The target is the effector binding domain of a bacterial transcription activator from Bacillota: MNYRIEQKDAFTIVGVKKRFSHIEGLGENIGRMWSETSAETFEQIAGLGDTEPYGLLGVYSGMYDDNTTDYYIATTTKKSCPETLCELEIPSLTWAIFEITGPMPTAMAEIWGRIFSEWFPTSGYKHAEAPEVEWYSKGDLSATDYKSEIWIPVIKE

The starting design is a 74-residue helical minibinder: MEEELEEKLRKFVAYIESELKKAKKAGDKKRFKFVKKRGGAKFSFLYSEYGDKYREVAEKYGDKLKDVIERLEQ

Structure prediction before any mutation:
Amino acid sequence: MNYRIEQKDAFTIVGVKKRFSHIEGLGENIGRMWSETSAETFEQIAGLGDTEPYGLLGVYSGMYDDNTTDYYIATTTKKSCPETLCELEIPSLTWAIFEITGPMPTAMAEIWGRIFSEWFPTSGYKHAEAPEVEWYSKGDLSATDYKSEIWIPVIKE
Amino acid sequence: MEEELEEKLRKFVAYIESELKKAKKAGDKKRFKFVKKRGGAKFSFLYSEYGDKYREVAEKYGDKLKDVIERLEQ
């Protein structure tokens, strides 16, 4: 599994947010959110992107007592958040960044599973209590060479 | 494929148990709650890749995860 460790300063994301149950159907509901988000909304979000990390992000934030989590489709920006969108501040963190090549959703889902079953047990890191980030490159999500990343906030043990 | 899922779920439950034990030993109730909720969320995520075809394996390891959490919450 190909990964790197990077310290990154705080950044603010702006995009659309939905809250989903994480007990049942989380991946399917996130997939539906992506497919149901309009081209106009994607263009609005992409047009706001003006700072690192560049590109389109999927962000998991919050673990609530009713077994739900928030998920954002967003970009990183220093601009003011429009009234039709939601913002979230991501704190300064150390990230384990897992580099992924392959078609969505299968390639990313496989790496999600391996992070917790294979990487964490031997890594010398623990999961920090902070948001998780998916980074998506431009291009054809179905391509065998499609590039994406998973960013897990970590603390060295 | 069913064997592959079972291996992933077994390793995942073992990892969560180890993390819950460390949080409990440290007296870190906030960390314990975080690991407990993370376990539930990520268990469902691992399961969703295989659909309902492997429900029995998923239920088996879901029950194991619940048992681990209940035992360690005492």
């Amino acid at each position: 599994m190909n990964y790197r460790i990077e310290q990154k300063d705080a950044f603010t994301i702006v995009g659309v947010k939905k809250r989903f149950s994480h007990i049942e159907g989380l991946g399917e509901n996130i997939g539906r959110m992506w497919s149901e988000t309009s081209a106009e909304t994607f263009e609005q979000i992409a047009g706001l992107g003006d700072t690192e990390p560049y590109g389109l992000l999927g962000v998991y934030s919050g673990m609530y007592d009713d077994n739900t989590t928030d998920y954002y489709i967003a970009t990183t920006t220093k601009k003011s958040c429009p009234e039709t969108l939601c913002e979230l501040e991501i704190p300064s963190l150390t990230w384990a960044i897992f580099e992924i090549t392959g078609p969505m959703p299968t390639a990313m889902a496989e790496i999600w599973g391996r992070i917790f079953s294979e990487w964490f047990p031997t890594s010398g890191y623990k999961h920090a209590e902070a948001p998780e980030v998916e980074w998506y490159s431009k291009g054809d999500l179905s391509a065998t060479d499609y590039k994406s990343e998973i960013w897990i906030p970590v603390i060295k043990e | 494929m069913e064997e592959e899922l079972e291996e992933k779920l077994r390793k995942f439950v073992a990892y969560i148990e180890s993390e819950l034990k460390k949080a409990k030993k440290a007296g870190d109730k906030k960390r314990f709650k975080f690991v407990k909720k993370r376990g539930g969320a990520k268990f469902s995520f691992l399961y969703s890749e295989y659909g309902d075809k492997y429900r029995e394996v998923a239920e088996k390891y879901g029950d194991k995860l619940k048992d681990v959490i209940e035992r360690l919450e005492q």

At the site, binder helix 1 lies against target F116, S117, F120 and P121. Helix 2 runs past target H22, M63, W112 and H127, and its basic side chains pair with the target's acidic D65, E129 and E132. Every structure and binding effect described here is computed rather than measured.

Each variant is made from, and compared with, the working design, meaning the best binder so far. All mutations are in the binder.

## Y15R and E49K

Would Y15R with E49K be predicted to mature affinity? No, predicted affinity erodes sharply, and the pair is dropped.

In the working design, Y15 rests against target F120 and P121, and E49 against target A109. The variant cannot be placed reliably on the target, so its contacts are unknown. Arginine may suit that nonpolar patch poorly, but the charge reversal at 49 could also contribute.

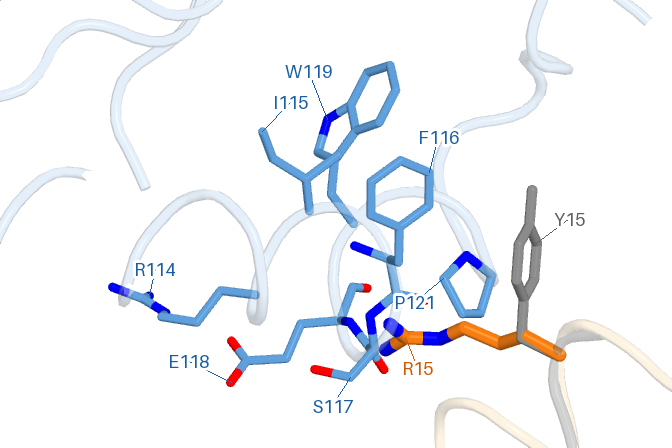
Y15R is overlaid on the earlier design's pose near target F116, S117 and P121, with the old side chain gray, the new one orange and target residues blue. Throughout, dashed lines are the polar contacts of just the one model drawn; some don't hold up in repeat predictions, and the text doesn't count them.

## K30E and F34V

Weaker or stronger: the binder with K30E and F34V? Much weaker, by prediction, so neither is kept.

K30 forms a salt bridge with target E129, while F34 lies against target H127 and E129. No dependable arrangement emerges for the variant. Glutamate could repel target E129, and valine covers less surface than a ring, but these effects are not separated.

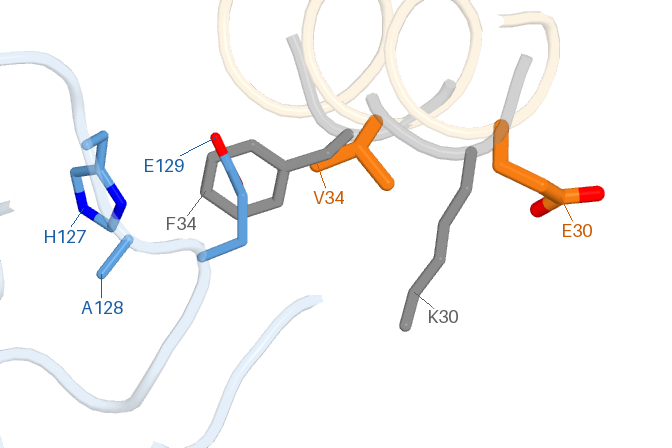
K30E and F34V appear beside target H127, A128 and E129.

## Y15E

Is the Y15E variant a stronger or weaker binder than the working design? It is predicted to be weaker, and Y15 stays.

This mutation alone removes the ring that meets target F120 and P121. Although the variant's position is uncertain, a reasonable inference is that these nonpolar residues prefer an aromatic neighbor to a charged, water-seeking one.

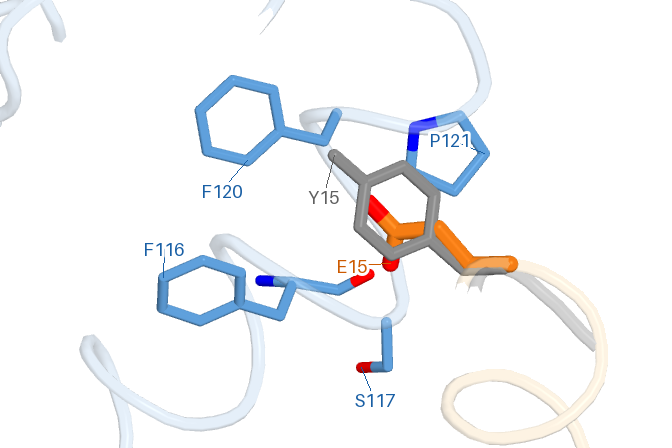
Y15E is overlaid on the earlier pose, near target F116, F120 and P121.

## F34Y

Does F34Y weaken or strengthen the binder's grip on the target? It greatly weakens the modelled grip and is set aside.

Tyrosine adds only a hydroxyl to the ring lying against target H127 and E129. That group may lack room or a hydrogen-bond partner, though there is no trustworthy model of the complex to confirm either.

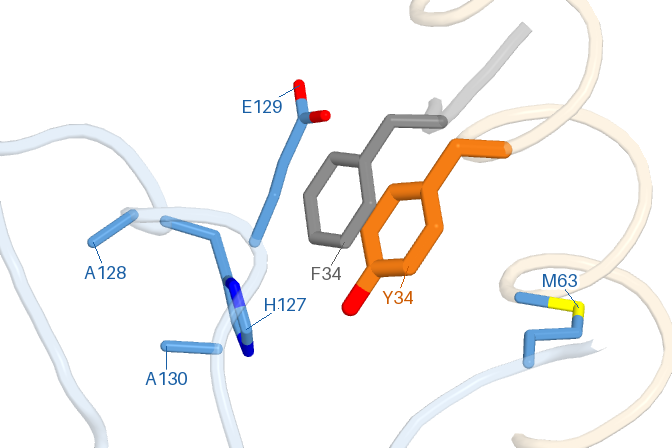
F34Y is shown with target M63, H127, A128 and E129.

## K30I and R38E

Is the variant with K30I and R38E predicted to strengthen or weaken binding? It is predicted to weaken it severely, and the working design stands.

K30 pairs with target E129, while R38 touches target H127 and pairs with target E132. The new contacts are unresolved. An acid beside target E132 plausibly causes repulsion, although K30I may share the blame.

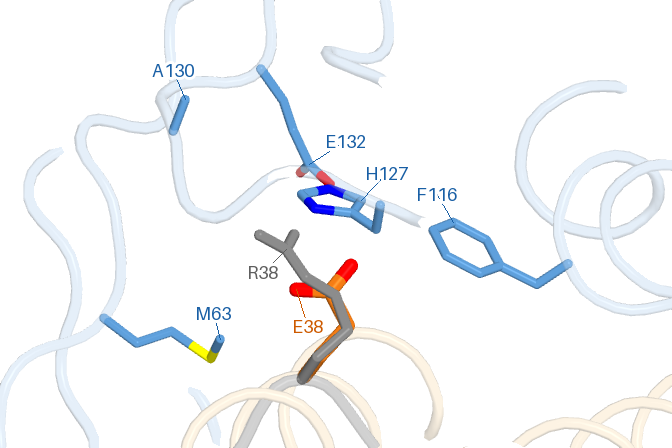
R38E is shown among target M63, F116, H127 and E132.

## K30L and A41L

Would K30L with A41L count as affinity-maturing? No, computed affinity falls steeply, and both are discarded.

Leucine cannot keep K30's salt bridge to target E129, and its particular shape may fit awkwardly where A41 meets target H22. With the binder's placement in doubt, the cause remains open.

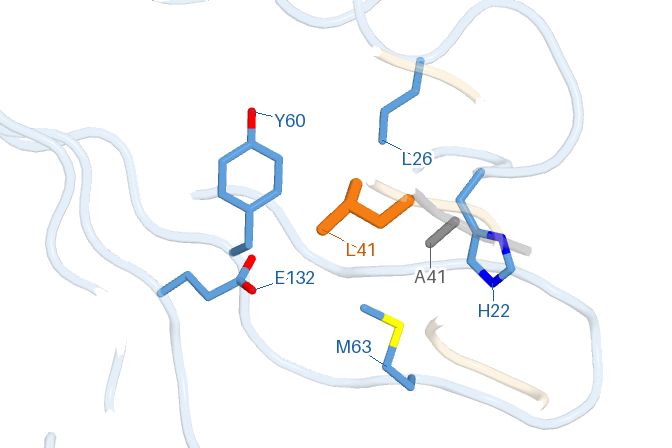
A41L is laid onto the earlier pose, near target H22, L26, Y60 and M63.

## Y15R and F34A

Weaker or stronger: the binder carrying Y15R and F34A? Far weaker in the prediction, so both original residues stay.

The pair removes the aromatic contacts of helix 1 with target F120 and P121, and of helix 2 with target H127 and E129. Either loss could matter, and the variant finds no convincing position on the target.

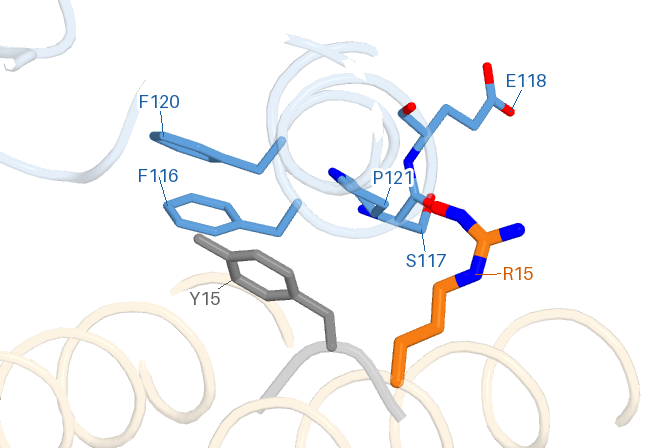
Y15R appears with target F116, S117, F120 and P121.

## Y15L and F34Y

Is the variant with Y15L and F34Y a stronger or weaker binder than the working design? It is expected to be much weaker and is not retained.

Leucine keeps position 15 nonpolar, as would seem to suit target F120 and P121, but the new contacts cannot be established. Since F34Y alone causes a large predicted loss, this says little about leucine itself.

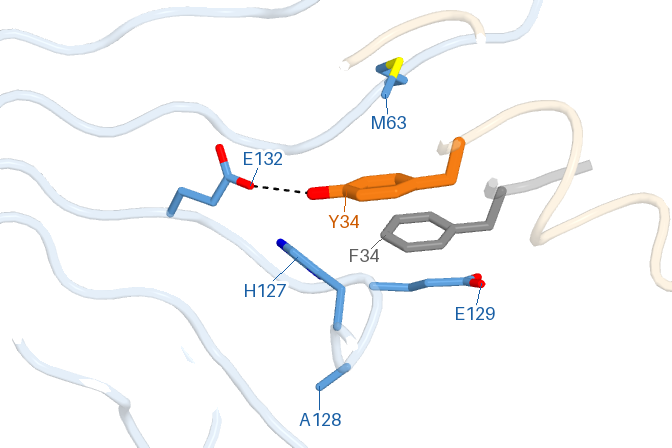
F34Y is drawn beside target M63, H127, E129 and E132.

## G40Q and G62S

Do G40Q and G62S loosen or tighten the binder's grip? They tighten the predicted grip greatly, and both enter the working design.

G40 only grazes target H22, whereas Q40 settles against target I23. Position 62, in helix 3, has no lasting target contact before or after, and binder K33 loses its salt bridge to target D65. The added contact may help, and replacing flexible glycines may steady both helices, but neither mutation is tested alone.

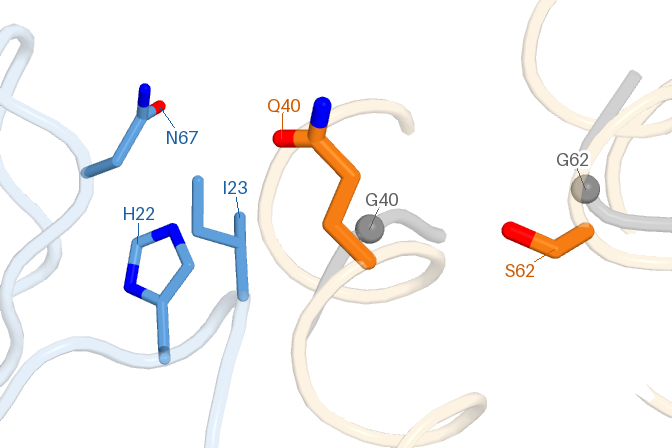
G40Q and G62S are shown with target H22, I23 and N67.

## F45S

Is F45S predicted to strengthen or weaken binding? Neither: predicted binding stays about the same, and the mutation is not adopted.

In the current working design F45 lies against target G27, while serine makes no steady target contact. That such a large ring can go at no clear cost suggests it contributes little here.

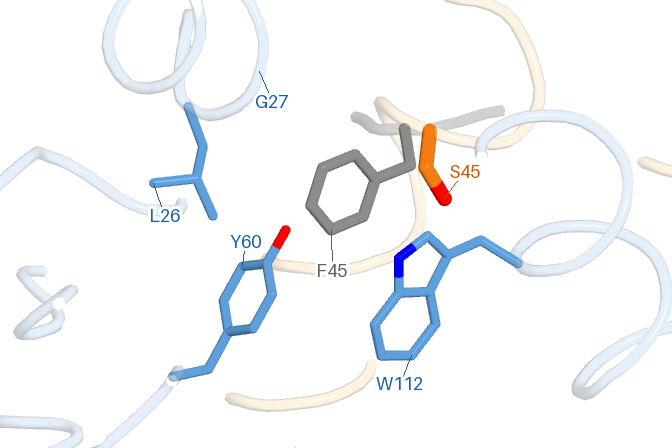
F45S appears near target L26, G27, Y60 and W112.

## R31V and L46V

Would R31V with L46V be expected to mature affinity? No, predicted affinity drops heavily, and the pair is left behind.

R31 hydrogen-bonds to the backbone of target H127 and pairs with target E129, while L46 sits against target G113. Valine cannot make those polar contacts, is shorter than leucine and favors helices less. Any of these could matter, as the variant's binding arrangement is unclear.

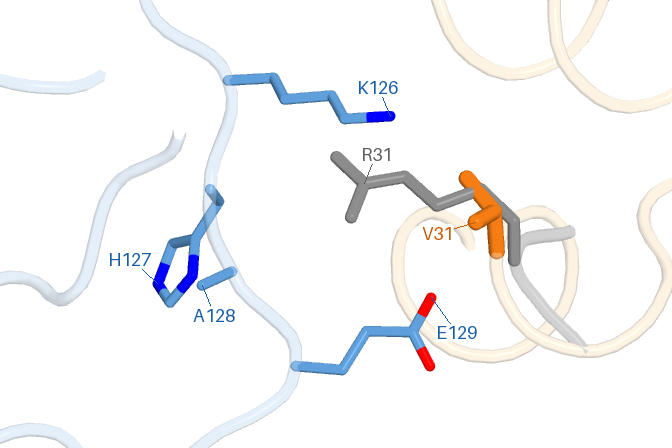
R31V is overlaid on the earlier pose, beside target K126, H127 and E129.

## F45L

Weaker or stronger: the binder with F45L? Stronger, by prediction, and L45 joins the working design.

Where phenylalanine meets target G27, leucine nestles against target L26, Y60 and W112. Its branched shape probably fits this hydrophobic cluster better. Elsewhere, binder Q40 gains contact with target H22, while binder F34 loses its contact with target M63 and binder K37 its hydrogen bond to that residue's backbone.

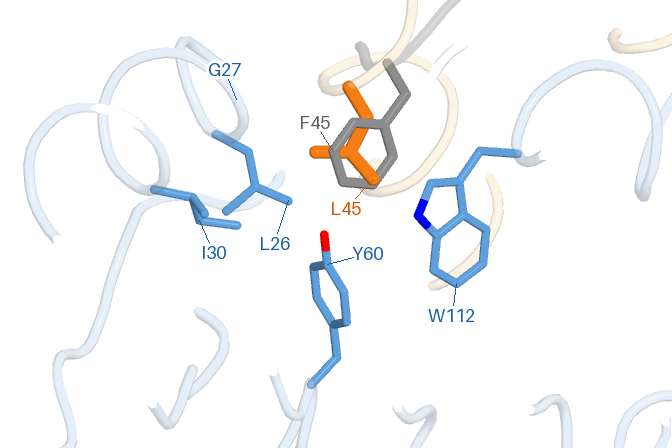
F45L is shown among target L26, G27, Y60 and W112.

## K8M and R38L

Is the variant with K8M and R38L a stronger or weaker binder than the working design? It is computed to be stronger, and both mutations are carried forward.

M8 keeps K8's contact with target G113 but gives up the salt bridge to target E110. L38 keeps R38's contact with target H127, trading target M63 and the salt bridge to target E132 for target F116. Binder F34 and K37 regain their interactions with target M63, while binder Q40 and A41 lose a contact and a backbone hydrogen bond, respectively, with target H22. Binder R31 also comes near the like-charged target K126.

Nonpolar packing seems to outweigh the lost charge pairs, though the credit cannot be divided between the mutations.

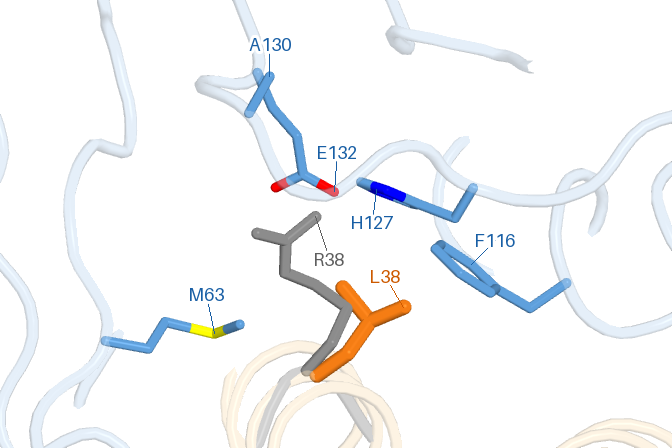
R38L appears with target M63, F116, H127 and E132.

## K37D and L45Y

Do K37D and L45Y weaken or strengthen the grip on the target? Neither: the modelled grip is essentially unchanged, so the working design stands.

D37 still touches target H22 and M63, but lacks lysine's contact with target Y64, backbone hydrogen bond to target M63 and salt bridge to target D65. Binder K33 takes up that bridge, perhaps compensating. Y45 keeps target W112 and exchanges target L26 and Y60 for A109. The mutations could be individually neutral or offset each other.

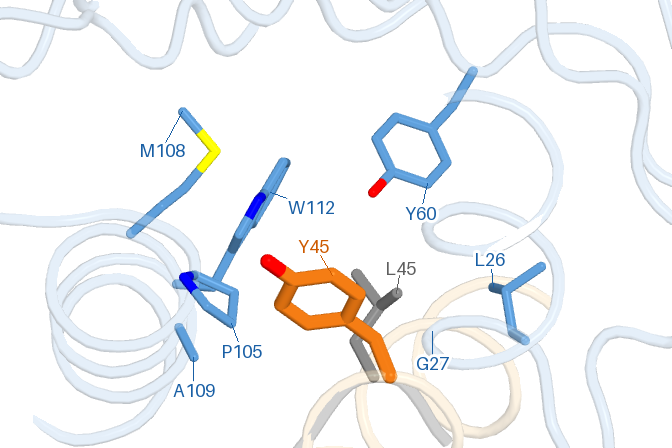
L45Y is drawn with target L26, Y60, A109 and W112.

## F12L and S44T

Are F12L and S44T predicted to strengthen or weaken binding? Predicted binding stays about level, and neither is kept.

L12 meets target F116 as F12 does. S44 hydrogen-bonds to the target backbone at G25 and L26, whereas T44 bonds to it at H22 and touches target H22, I23, E24 and L26. Binder S48 loses its hydrogen bond to the backbone of target E28, so gains and losses may cancel.

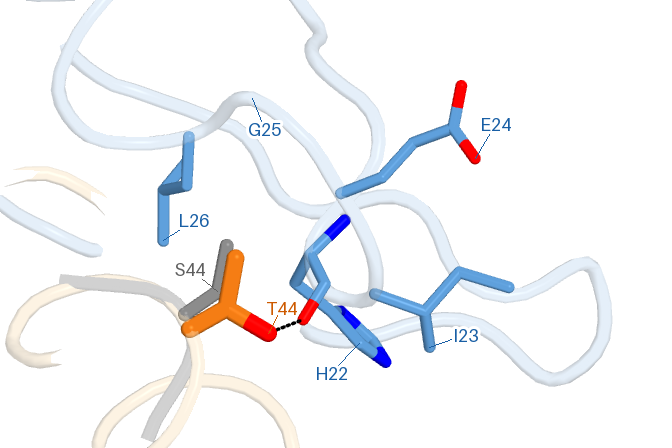
S44T appears beside target H22, I23, E24, G25 and L26.

## K37N

Would K37N be considered affinity-maturing? No, predicted affinity stays flat, and K37 remains.

Asparagine retains contact with target H22 and M63 but no longer reaches target Y64 or D65. Binder K33 again pairs with target D65, and binder A41 gains a backbone hydrogen bond with target H22. Neighbors apparently cover for the missing lysine.

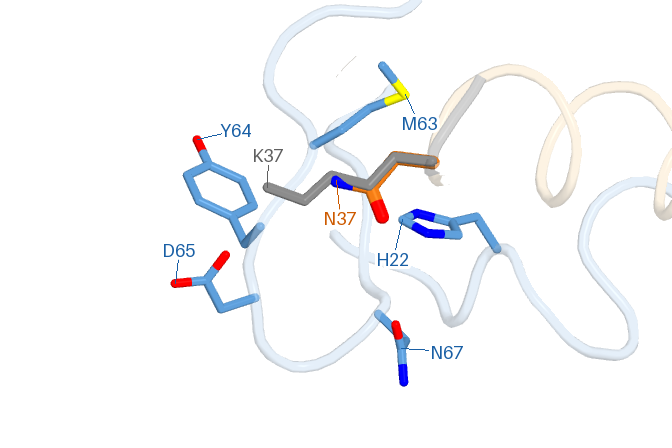
K37N is shown with target H22, M63, Y64 and D65.

## A41I

Weaker or stronger: the binder with A41I? Neither, according to the prediction, so A41 stays.

Isoleucine keeps alanine's contact with target H22 and adds target M63 and T69. Nearby, binder K37 shifts, losing its packing against target H22 and Y64, and binder K33 pairs with target D65. There seems to be room for a larger residue, but the rearrangement may offset its added contacts.

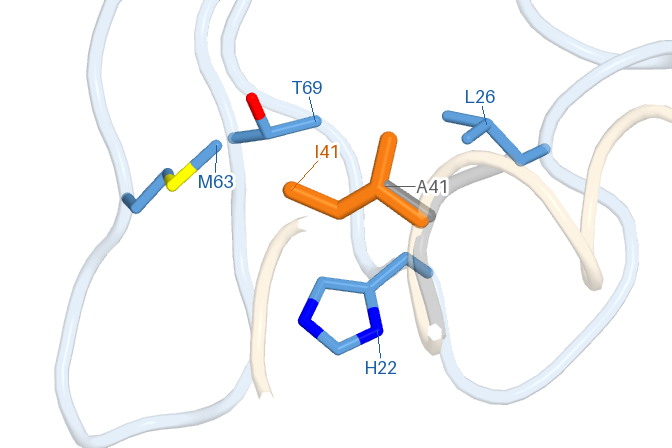
A41I appears among target H22, L26, M63 and T69.

## The resulting design

The best design carries K8M, R38L, G40Q, F45L and G62S. It is predicted to bind far better than the start, with a confidently modelled interface.

Its sequence is: MEEELEEMLRKFVAYIESELKKAKKAGDKKRFKFVKKLGQAKFSLLYSEYGDKYREVAEKYSDKLKDVIERLEQ

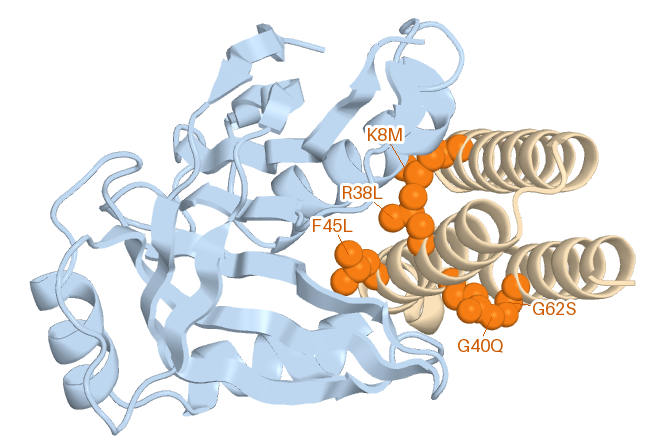
The whole final complex shows the target in pale blue, the binder in pale orange and the side chains that differ from the start as orange spheres.

## What does this target want from a binder?

The predictions favor tyrosine at binder position 15, against target F120 and P121, and phenylalanine at 34, against target H127 and E129. At 45 they favor leucine over phenylalanine, reaching target L26, Y60 and W112. Single mutations support each of these choices. Nonpolar M8 and L38 are favored as a pair, as are Q40 and S62 in place of helical glycines.

Basic binder residues complete the modelled interface: K22 pairs with target E157, K30 and R31 with target E129, and K42 with target E132, though none is tested alone. Binder positions 12, 37 and 44 appear more forgiving, and 41 accepts isoleucine without benefit.

The predictions argue against glutamate at binder position 15 and even an added hydroxyl at 34. Less certainly, because the evidence comes from paired mutations, they also disfavor arginine at 15, small residues at 34, acids at 30 or 38 facing the target's glutamates, and valines at 31 and 46.